A methionine, with a phenylalanine, a leucine and an isoleucine nearby, marks a nonpolar patch bordered by glutamates on the target, a DUF1311 domain-containing protein from Limnothrix. Every structure and binding verdict here comes from a prediction of the interface, not from measurement.

The target sequence is: MLHHPLAQLSVQTGSQMSSQMNSEMNSHNHSPTWIQQQIQRSAPGWLELWFVGLIAGMGMAFGVGVWPAAAQAQDCQDPQDQTTMNRCAYEGWERVDRTLNQTYQRAIVRLSAPQQHQLVSAQQAWIAFRDRHCAFASGEFEGGSMQPLIEWSCKEIVTQERLNDLQAYRRGTTPPAGRLSQPAADAALNRAYQALLQAQSGSQRSRLIAAEEAWIRFRDRACAFEQSLQSTGDRCVIRLSDQRTVALEEALSNR

The starting design, a helical minibinder of 63 residues, is: MEELERLTRIWITMIRRGSPIALRFGRGWVSEAEKEAEGRATPELERLFAELREVIEEEEAKQ

Co-folded model of the target and the binder:
């Protein structure tokens, strides 16, 4: 387990920090070129046969260029191919991302300038963690047609988890901790990480290492912020470590 | 069959973690996966398909 916090001490004003944070979040959330590249990748043949069956019911009607316009409003209820499913997955994540940004704005305006700096720092680290974790979670299927669906679903899940945190912050509170002591939670996390790491090789091993490094930065910055909002003691570290342990154990069991 | 088992486990995980995307599309995916595996599914794959359908039903009931 790598436990190296990023010692980056960049101090900015509250309004400057909020503006910078919004720009960075918008840049991450509006990358349609990236998703278009992922959608266009071919799948293993058995997955393509599955989605070809969905297309067969509409082939004649959509041969005249009506396909994109006629299908969009309703095709996320009954998707016709993998490209449509991948687009719908992106749109689903985008909806929860908009809610997260709105909640973040409501939370940050009530904070002191030092607290705003800490929350900005935590959100920047969270964005990096989200992206690297979901690159790992979907990376086994790199180049396949299912990879974008898995990645957007992963980001949707991680974003909903962070939204729950931000909703507590907006109310001036922090999420509750589990029952473990901090040493017990840290030991469980290290065991889960080492077990999963031992099962990885090549690019997946590198992605897991990068995701865990980003998680450590997120944990440290989020918990510094939560301490400033409420004196949490070990509760924040225990909570985030337990959540990470569950995610790592799930990834190992999916192998 | 091994890749299909891993994909089914991932679908179960995504739905248990509360992904609306996975919940919406999982039933269609498992129906096609069952057709693809028909006559060749291992007992483990059949168990995983049944688990995925159960998880879908459980999560739909929470809606």
């Amino acid at each position: 387990m790598l436990h190296h916090p990023l010692a980056q001490l960049s101090v900015q004003t509250g309004s400057q920090m909020s503006s910078q944070m919004n720009s960075e979040m918008n840049s991450h959330n509006h990358s349609p070129t990236w998703i278009q590249q992922q959608i266009q990748r071919s799948a293993p043949g058995w997955l393509e046969l599955w989605f070809v069956g969905l297309i067969a019911g509409m082939g004649m009607a959509f041969g005249v260029g009506v396909w994109p316009a006629a299908a969009q409003a309703q095709d996320c209820q009954d998707p016709q191919d993998q490209t449509t499913m991948n687009r719908c997955a992106y749109e689903g994540w985008e909806r929860v991302d908009r809610t997260l940004n709105q909640t973040y704005q409501r939370a940050i305006v009530r904070l002191s300038a030092p607290q705003q700096h800490q929350l900005v720092s935590a959100q920047q680290a969270w964005i990096a963690f989200r992206d690297r974790h979901c690159a790992f979670a979907s990376g086994e299927f790199e180049g396949g047609s299912m990879q974008p669906l898995i990645e957007w679903s992963c980001k949707e899940i991680v974003t909903q988890e962070r939204l729950n945190d931000l909703q507590a912050y907006r109310r001036g509170t922090t999420p509750p901790a589990g029952r473990l002591s901090q040493p017990a939670a840290d030991a469980a996390l290290n065991r889960a990480y080492q077990a999963l790491l031992q099962a990885q090789s090549g690019s997946q091993r590198s992605r897991l290492i990068a995701a865990e490094e980003a998680w450590i930065r997120f944990r440290d910055r989020a918990c510094a912020f939560e301490q400033s909002l409420q004196s949490t003691g070990d509760r924040c570290v225990i909570r985030l470590s337990d959540q990470r342990t569950v995610a790592l154990e799930e990834a190992l069991s999916n192998r | 069959m091994e890749e299909l088992e891993r994909l089914t486990r991932i679908w179960i995980t995504m739905i248990r973690r509360g992904s609306p995307i996975a919940l919406r599309f999982g039933r269609g995916w498992v129906s096609e996966a069952e057709k693809e595996a028909e006559g060749r599914a291992t007992p483990e794959l059949e168990r995983l398909f049944a688990e995925l359908r159960e998880v879908i039903e459980e999560e739909e009931a929470k809606q």

Each mutant is made from the best design so far, called the template, and compared with it. A mutation is carried forward only when its mutant becomes the template.

Binder Glu32, in helix 2, rests against target Trp50. Is Glu32His predicted to be affinity-enhancing, affinity-reducing or neutral?

Affinity-reducing. The mutant cannot be placed reliably on the target, so there are no new contacts to explain the loss.

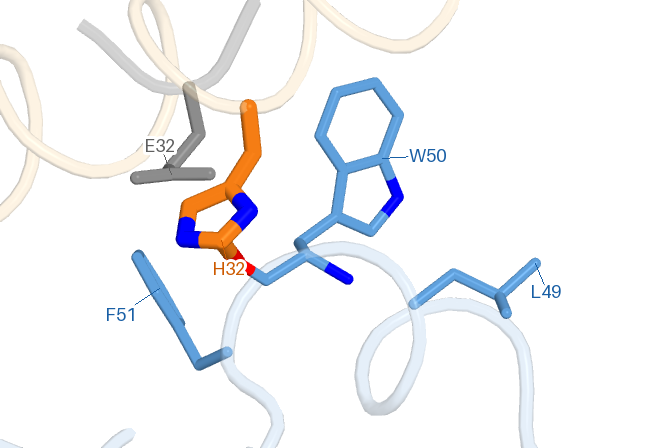
Glu32His is shown near target Leu49, Trp50 and Phe51, with the old side chain gray, the new one orange and target residues blue. Each close-up shows one of several predicted models, with close polar atoms joined by dashes; the text goes by what most predictions agree on, which may be fewer bonds.

Binder Arg53, in helix 3, has no consistent contact with the target. Is Arg53Tyr favourable or unfavourable for predicted binding?

Neither; it looks neutral. Binder Leu7 picks up target Met146, but the tyrosine finds no lasting partner, probably because it lies outside the interface.

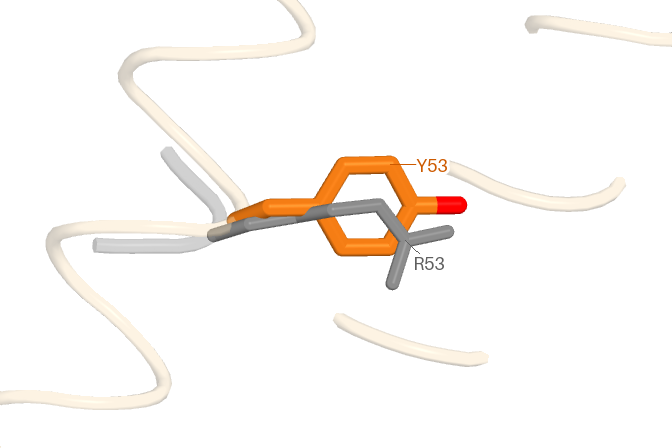
Arg53Tyr is shown, with no target residue close enough to draw.

Binder Gly28, in helix 2, makes no regular contact with the target. In what direction, if any, would Gly28Phe move modelled binding?

Upward, and this mutant becomes the template. The ring lies against target Gln80, Asp81 and Met85, apparently covering surface that glycine cannot reach. Binder Leu7 also gains target Met146, binder Met14 gains target Ile157, and binder Arg24 comes near target Arg95.

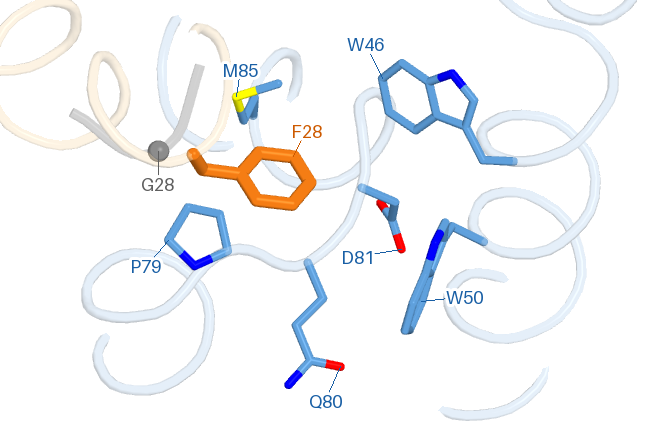
Gly28Phe is shown with target Pro79, Gln80, Asp81 and Met85.

Binder Ile21, in helix 2, nestles against target Ala89, Gly92 and Glu156. Should Ile21Lys be considered a predicted gain-of-binding mutant?

No, it is predicted to lose binding heavily. No dependable bound structure emerges. The small alanine and glycine probably form a seat for a nonpolar side chain, where burying a charge would be costly.

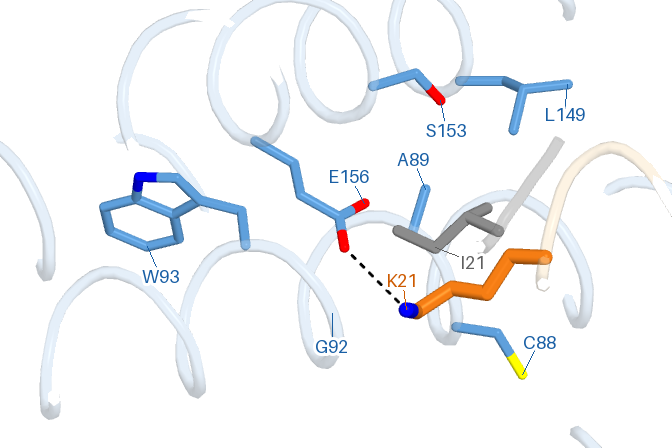
Ile21Lys is shown with target Ala89, Gly92, Trp93 and Glu156.

Binder Trp11, in helix 1, touches target Met146 and Leu149. Does Trp11Phe enhance predicted affinity, reduce it or leave it alone?

It leaves it about the same. Phenylalanine keeps Leu149 but not Met146. Elsewhere, binder Met14 and Phe28 gain target Ser153 and Pro79 respectively, and binder Arg6 nears the like-charged target Arg255. A smaller aromatic ring seems sufficient here.

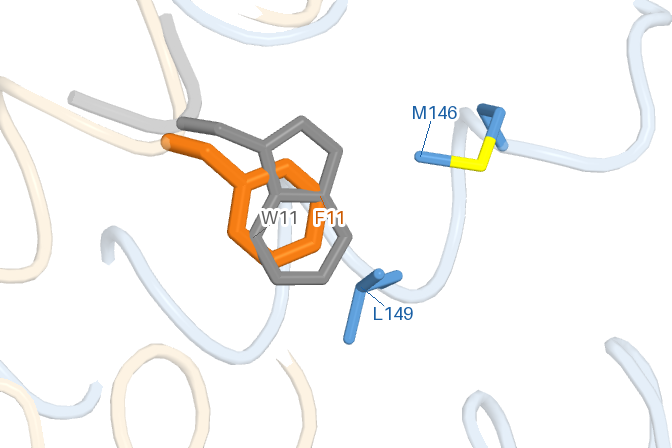
Trp11Phe is shown with target Met146 and Leu149.

Binder Thr13, in helix 1, leans on target Glu250 and hydrogen-bonds to Asn254. Is Thr13Asn expected to be favourable or unfavourable for binding?

Unfavourable. Asparagine hydrogen-bonds to target Ser253 and Asn254 but gives up the packing against Glu250. Polar contacts apparently do not replace the fit of threonine's branched side chain.

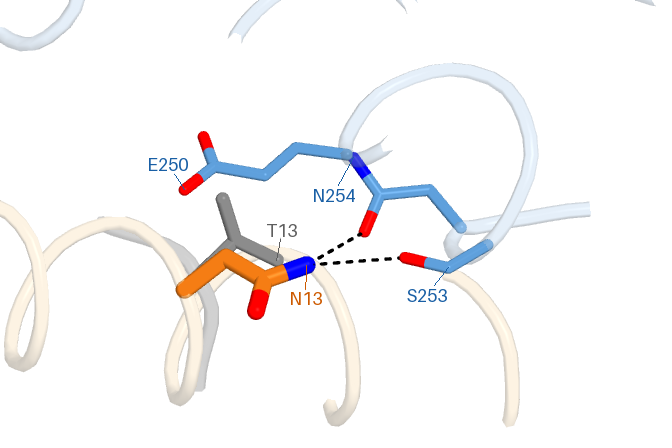
Thr13Asn is shown with target Glu250, Ser253 and Asn254.

With binder Thr13 still against target Glu250 and Asn254, which way, if any, would Thr13Gln move computed binding?

Downward. Glutamine keeps both contacts and adds a hydrogen bond to the Glu250 backbone. Binder Arg24 gains target Gln77, while binder Arg6 loses target Arg255. The contacts alone do not explain the drop, but both amides falling short suggests that threonine's compact shape matters.

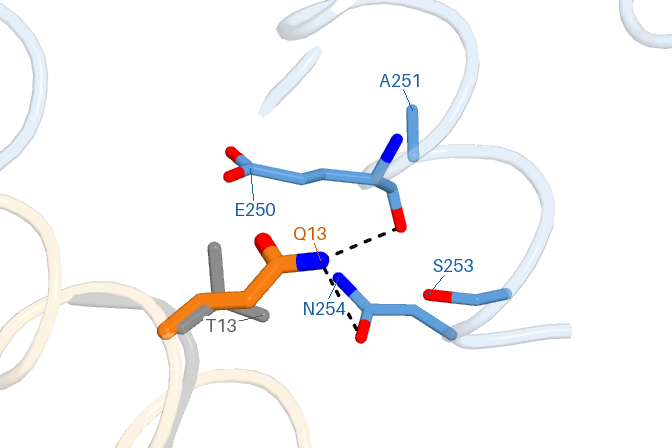
Thr13Gln is shown with target Glu250, Ala251, Ser253 and Asn254.

Binder Phe28 covers target Gln80, Asp81 and Met85. Should Phe28Val be expected to gain binding?

No, it loses predicted binding. Valine holds no consistent contact with the target. Like glycine, it seems too short, so nonpolar character without reach is probably not enough.

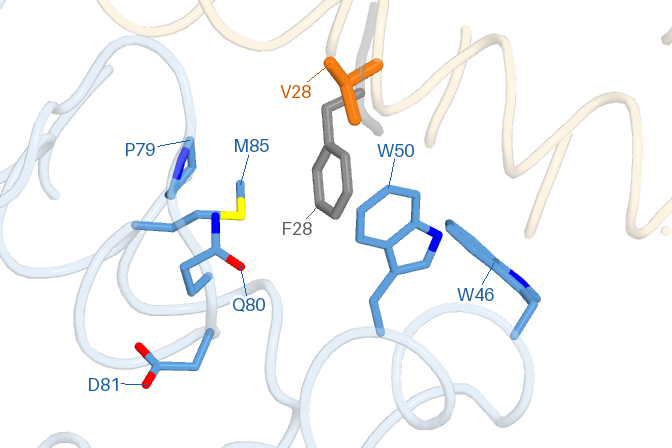
Phe28Val is shown with target Pro79, Gln80, Asp81 and Met85.

Binder Arg24, in helix 2, sits near the positive charge of target Arg95. Would a prediction class Arg24Lys as affinity-enhancing, affinity-reducing or neutral?

Neutral. Lysine only grazes target Cys76 and Gln77. Exchanging one long, positive side chain for another probably changes little at such a lightly engaged position.

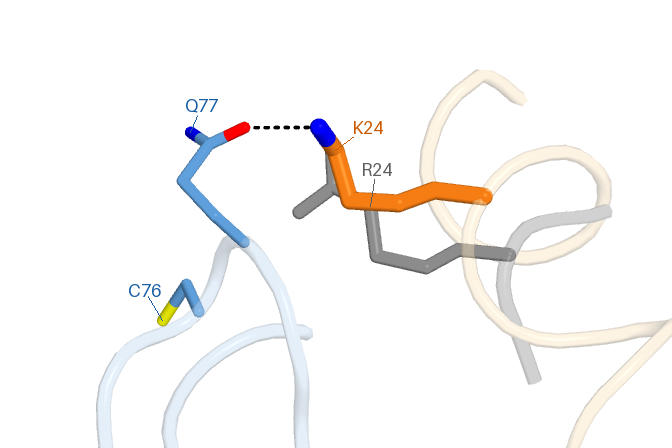
Arg24Lys is shown with target Cys76 and Gln77.

Binder Ser19, in the loop between helices 1 and 2, hydrogen-bonds to target Glu156 and touches Ile157. Is Ser19Tyr favourable or unfavourable for modelled binding?

Strongly unfavourable. The prediction yields no trustworthy complex. A bulky ring probably cannot fit where serine's small hydroxyl meets the target helix.

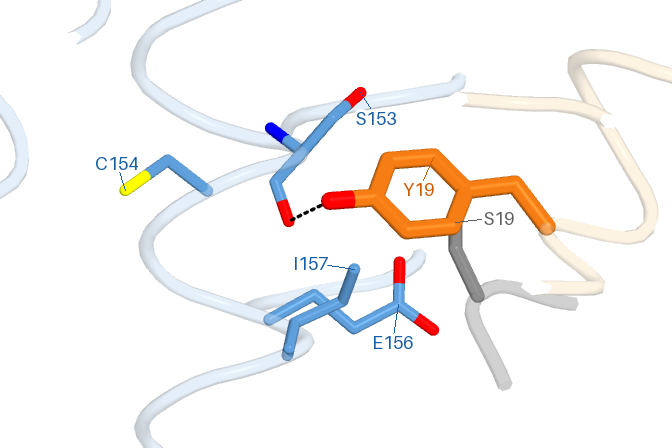
Ser19Tyr is shown with target Ser153, Cys154, Glu156 and Ile157.

Binder Trp29, in helix 2, lies against target Met146. In what direction, if any, would Trp29Lys shift predicted binding?

Downward. Lysine hydrogen-bonds to target Gln82 and touches Met85 and Met146, but binder Trp11 loses target Met146 and binder Phe28 loses target Asp81. The broad indole ring may help hold its aromatic neighbours in place.

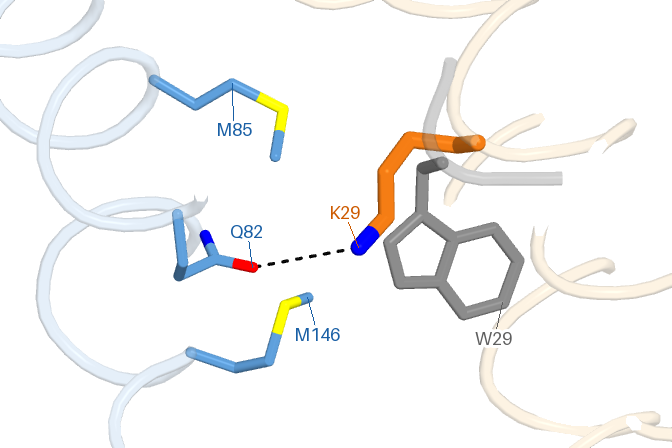
Trp29Lys is shown with target Gln82, Met85 and Met146.

Binder Ser19 still meets target Glu156 and Ile157. Does Ser19Lys count as a predicted gain-of-binding mutant?

No, predicted binding falls sharply, and the binder's placement becomes uncertain. Lysine could in principle pair with the glutamate, but, like tyrosine, it is probably too large for this turn.

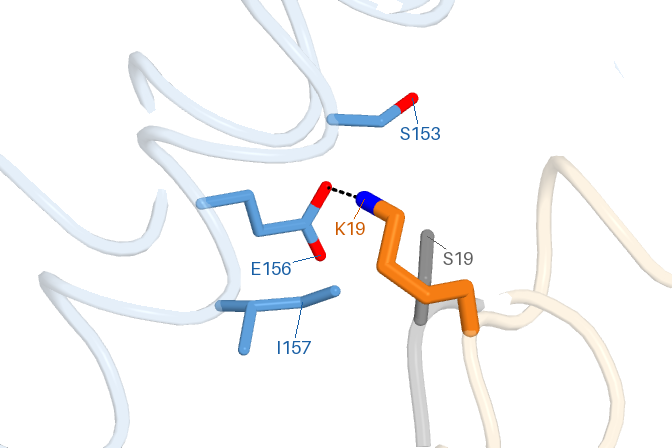
Ser19Lys is shown with target Ser153, Glu156 and Ile157.

Binder Leu7, in helix 1, presses against target Phe141 and Met146. Is Leu7Glu computed to be affinity-enhancing, affinity-reducing or neutral?

Affinity-reducing, by a wide margin. Glutamate touches the same residues, so the likely cause is chemistry: its carboxylate sheds water against a nonpolar patch that offers no compensating charge.

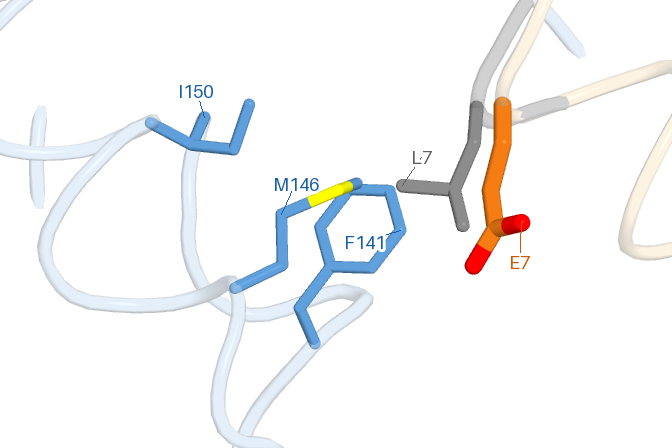
Leu7Glu is shown with target Phe141, Met146 and Ile150.

Binder Pro20, at the start of helix 2, touches target Glu156. Is Pro20Leu predicted to be favourable or unfavourable for binding?

Strongly favourable, and the mutant becomes the template. The backbones of binder Leu20 and Ile21 now hydrogen-bond to target Glu156, and binder Ser19 bonds to target Ser153. Proline lacks a backbone NH, so replacing it probably lets the glutamate cap the start of the helix. The leucine side chain itself may matter less.

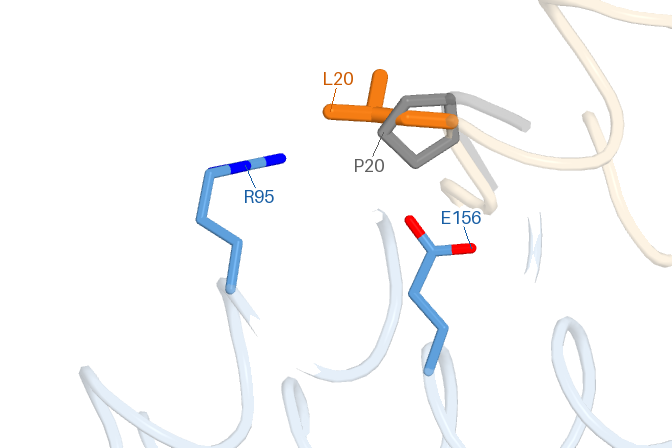
Pro20Leu is shown with target Arg95 and Glu156.

Binder Phe25, in helix 2, sits among target Pro79, Met85, Cys88 and Leu149. Which way, if any, would Phe25Ser move modelled binding?

It stays about where it is. Serine keeps Pro79 and Met85. Binder Ile21 gains target Cys88 but loses its backbone bond to target Glu156, while binder Arg24 touches and hydrogen-bonds to target Gln77. These gains may offset the losses.

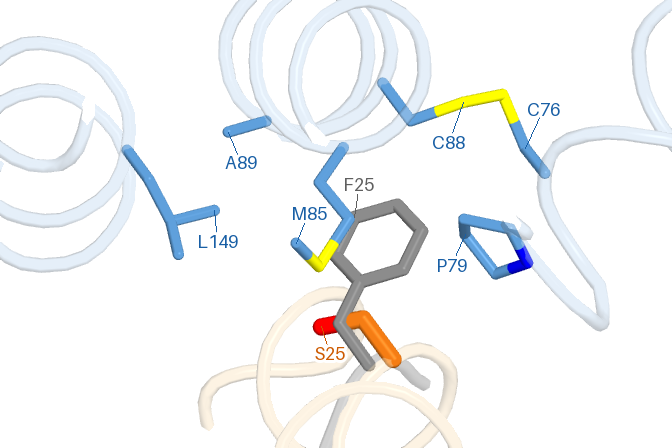
Phe25Ser is shown with target Pro79, Met85, Cys88 and Leu149.

Binder Arg6, in helix 1, forms a salt bridge with target Glu140 and lies against Arg255. Should Arg6Gln be considered a predicted gain-of-binding mutant?

Yes, it gains predicted binding and becomes the template. Glutamine hydrogen-bonds to target Glu140 and touches Phe141 and Arg255, plausibly easing repulsion from that arginine. Shifts elsewhere may contribute: binder Glu3 meets target Ile39, and binder Trp29 trades target Met146 for Trp34 and a hydrogen bond to Gln38.

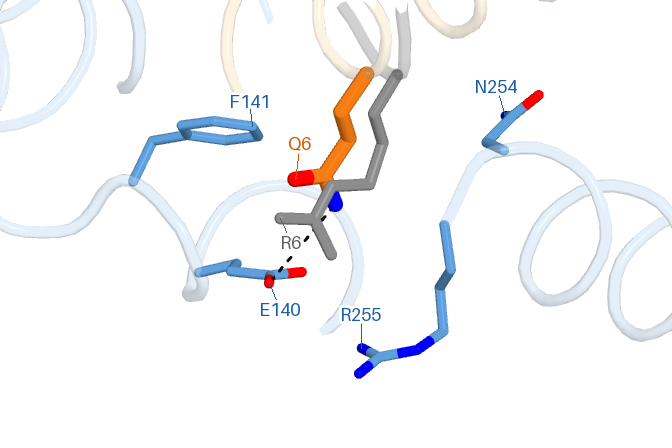
Arg6Gln is shown with target Glu140, Phe141, Asn254 and Arg255.

Binder Ala33, in helix 2, contacts target Trp34. Is Ala33Phe expected to be affinity-enhancing, affinity-reducing or neutral?

Affinity-enhancing, and the mutation is kept. The ring only brushes target Met146, so the benefit may be indirect. Binder Trp29 leaves target Trp34 and Gln38 for Met85 and Met146, binder Met14 gains target Ile150, and binder Glu3 releases target Ile39.

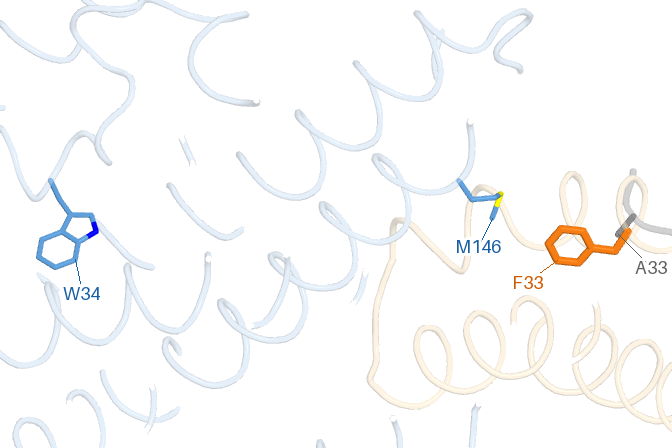
Ala33Phe is shown with target Trp34 and Met146.

The best design overall carries Arg6Gln, Pro20Leu, Gly28Phe and Ala33Phe. It is predicted to bind far better than the start, with a confidently modelled interface.

Its sequence is: MEELEQLTRIWITMIRRGSLIALRFGRFWVSEFEKEAEGRATPELERLFAELREVIEEEEAKQ

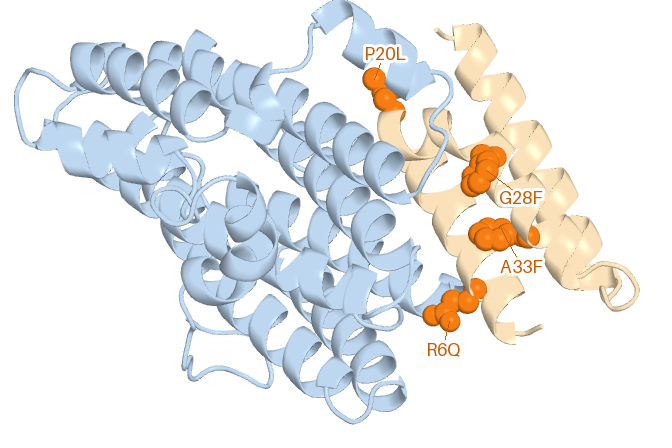
The final complex is shown with the target pale blue, the binder pale orange and the side chains that differ from the start as orange spheres.

Against this target, the predictions favour nonpolar side chains at binder positions 7, 10, 11 and 14, covering target Phe141, Met146, Leu149 and Ile150. Either tryptophan or phenylalanine serves at 11. Polar residues border this patch: binder Gln6 is preferred to arginine beside target Glu140, and binder Thr13 to either amide beside target Asn254. Binder Arg9 bonds to the backbone of target Arg255, and binder Arg17 pairs with target Glu161 and Glu250, though neither position is tested by mutation.

Around target Glu156, the predictions favour a small serine at binder position 19, a free backbone NH at 20 and a nonpolar isoleucine at 21. Further along helix 2, they favour aromatic rings at 28, 29 and 33, near target Met85 and Met146, and glutamate over histidine at 32. Binder positions 24, 25 and 53 tolerate the changes tried. The choices most to avoid in the binder, by predicted cost, are glutamate at 7, lysine at 21, bulk at 19 and proline at 20.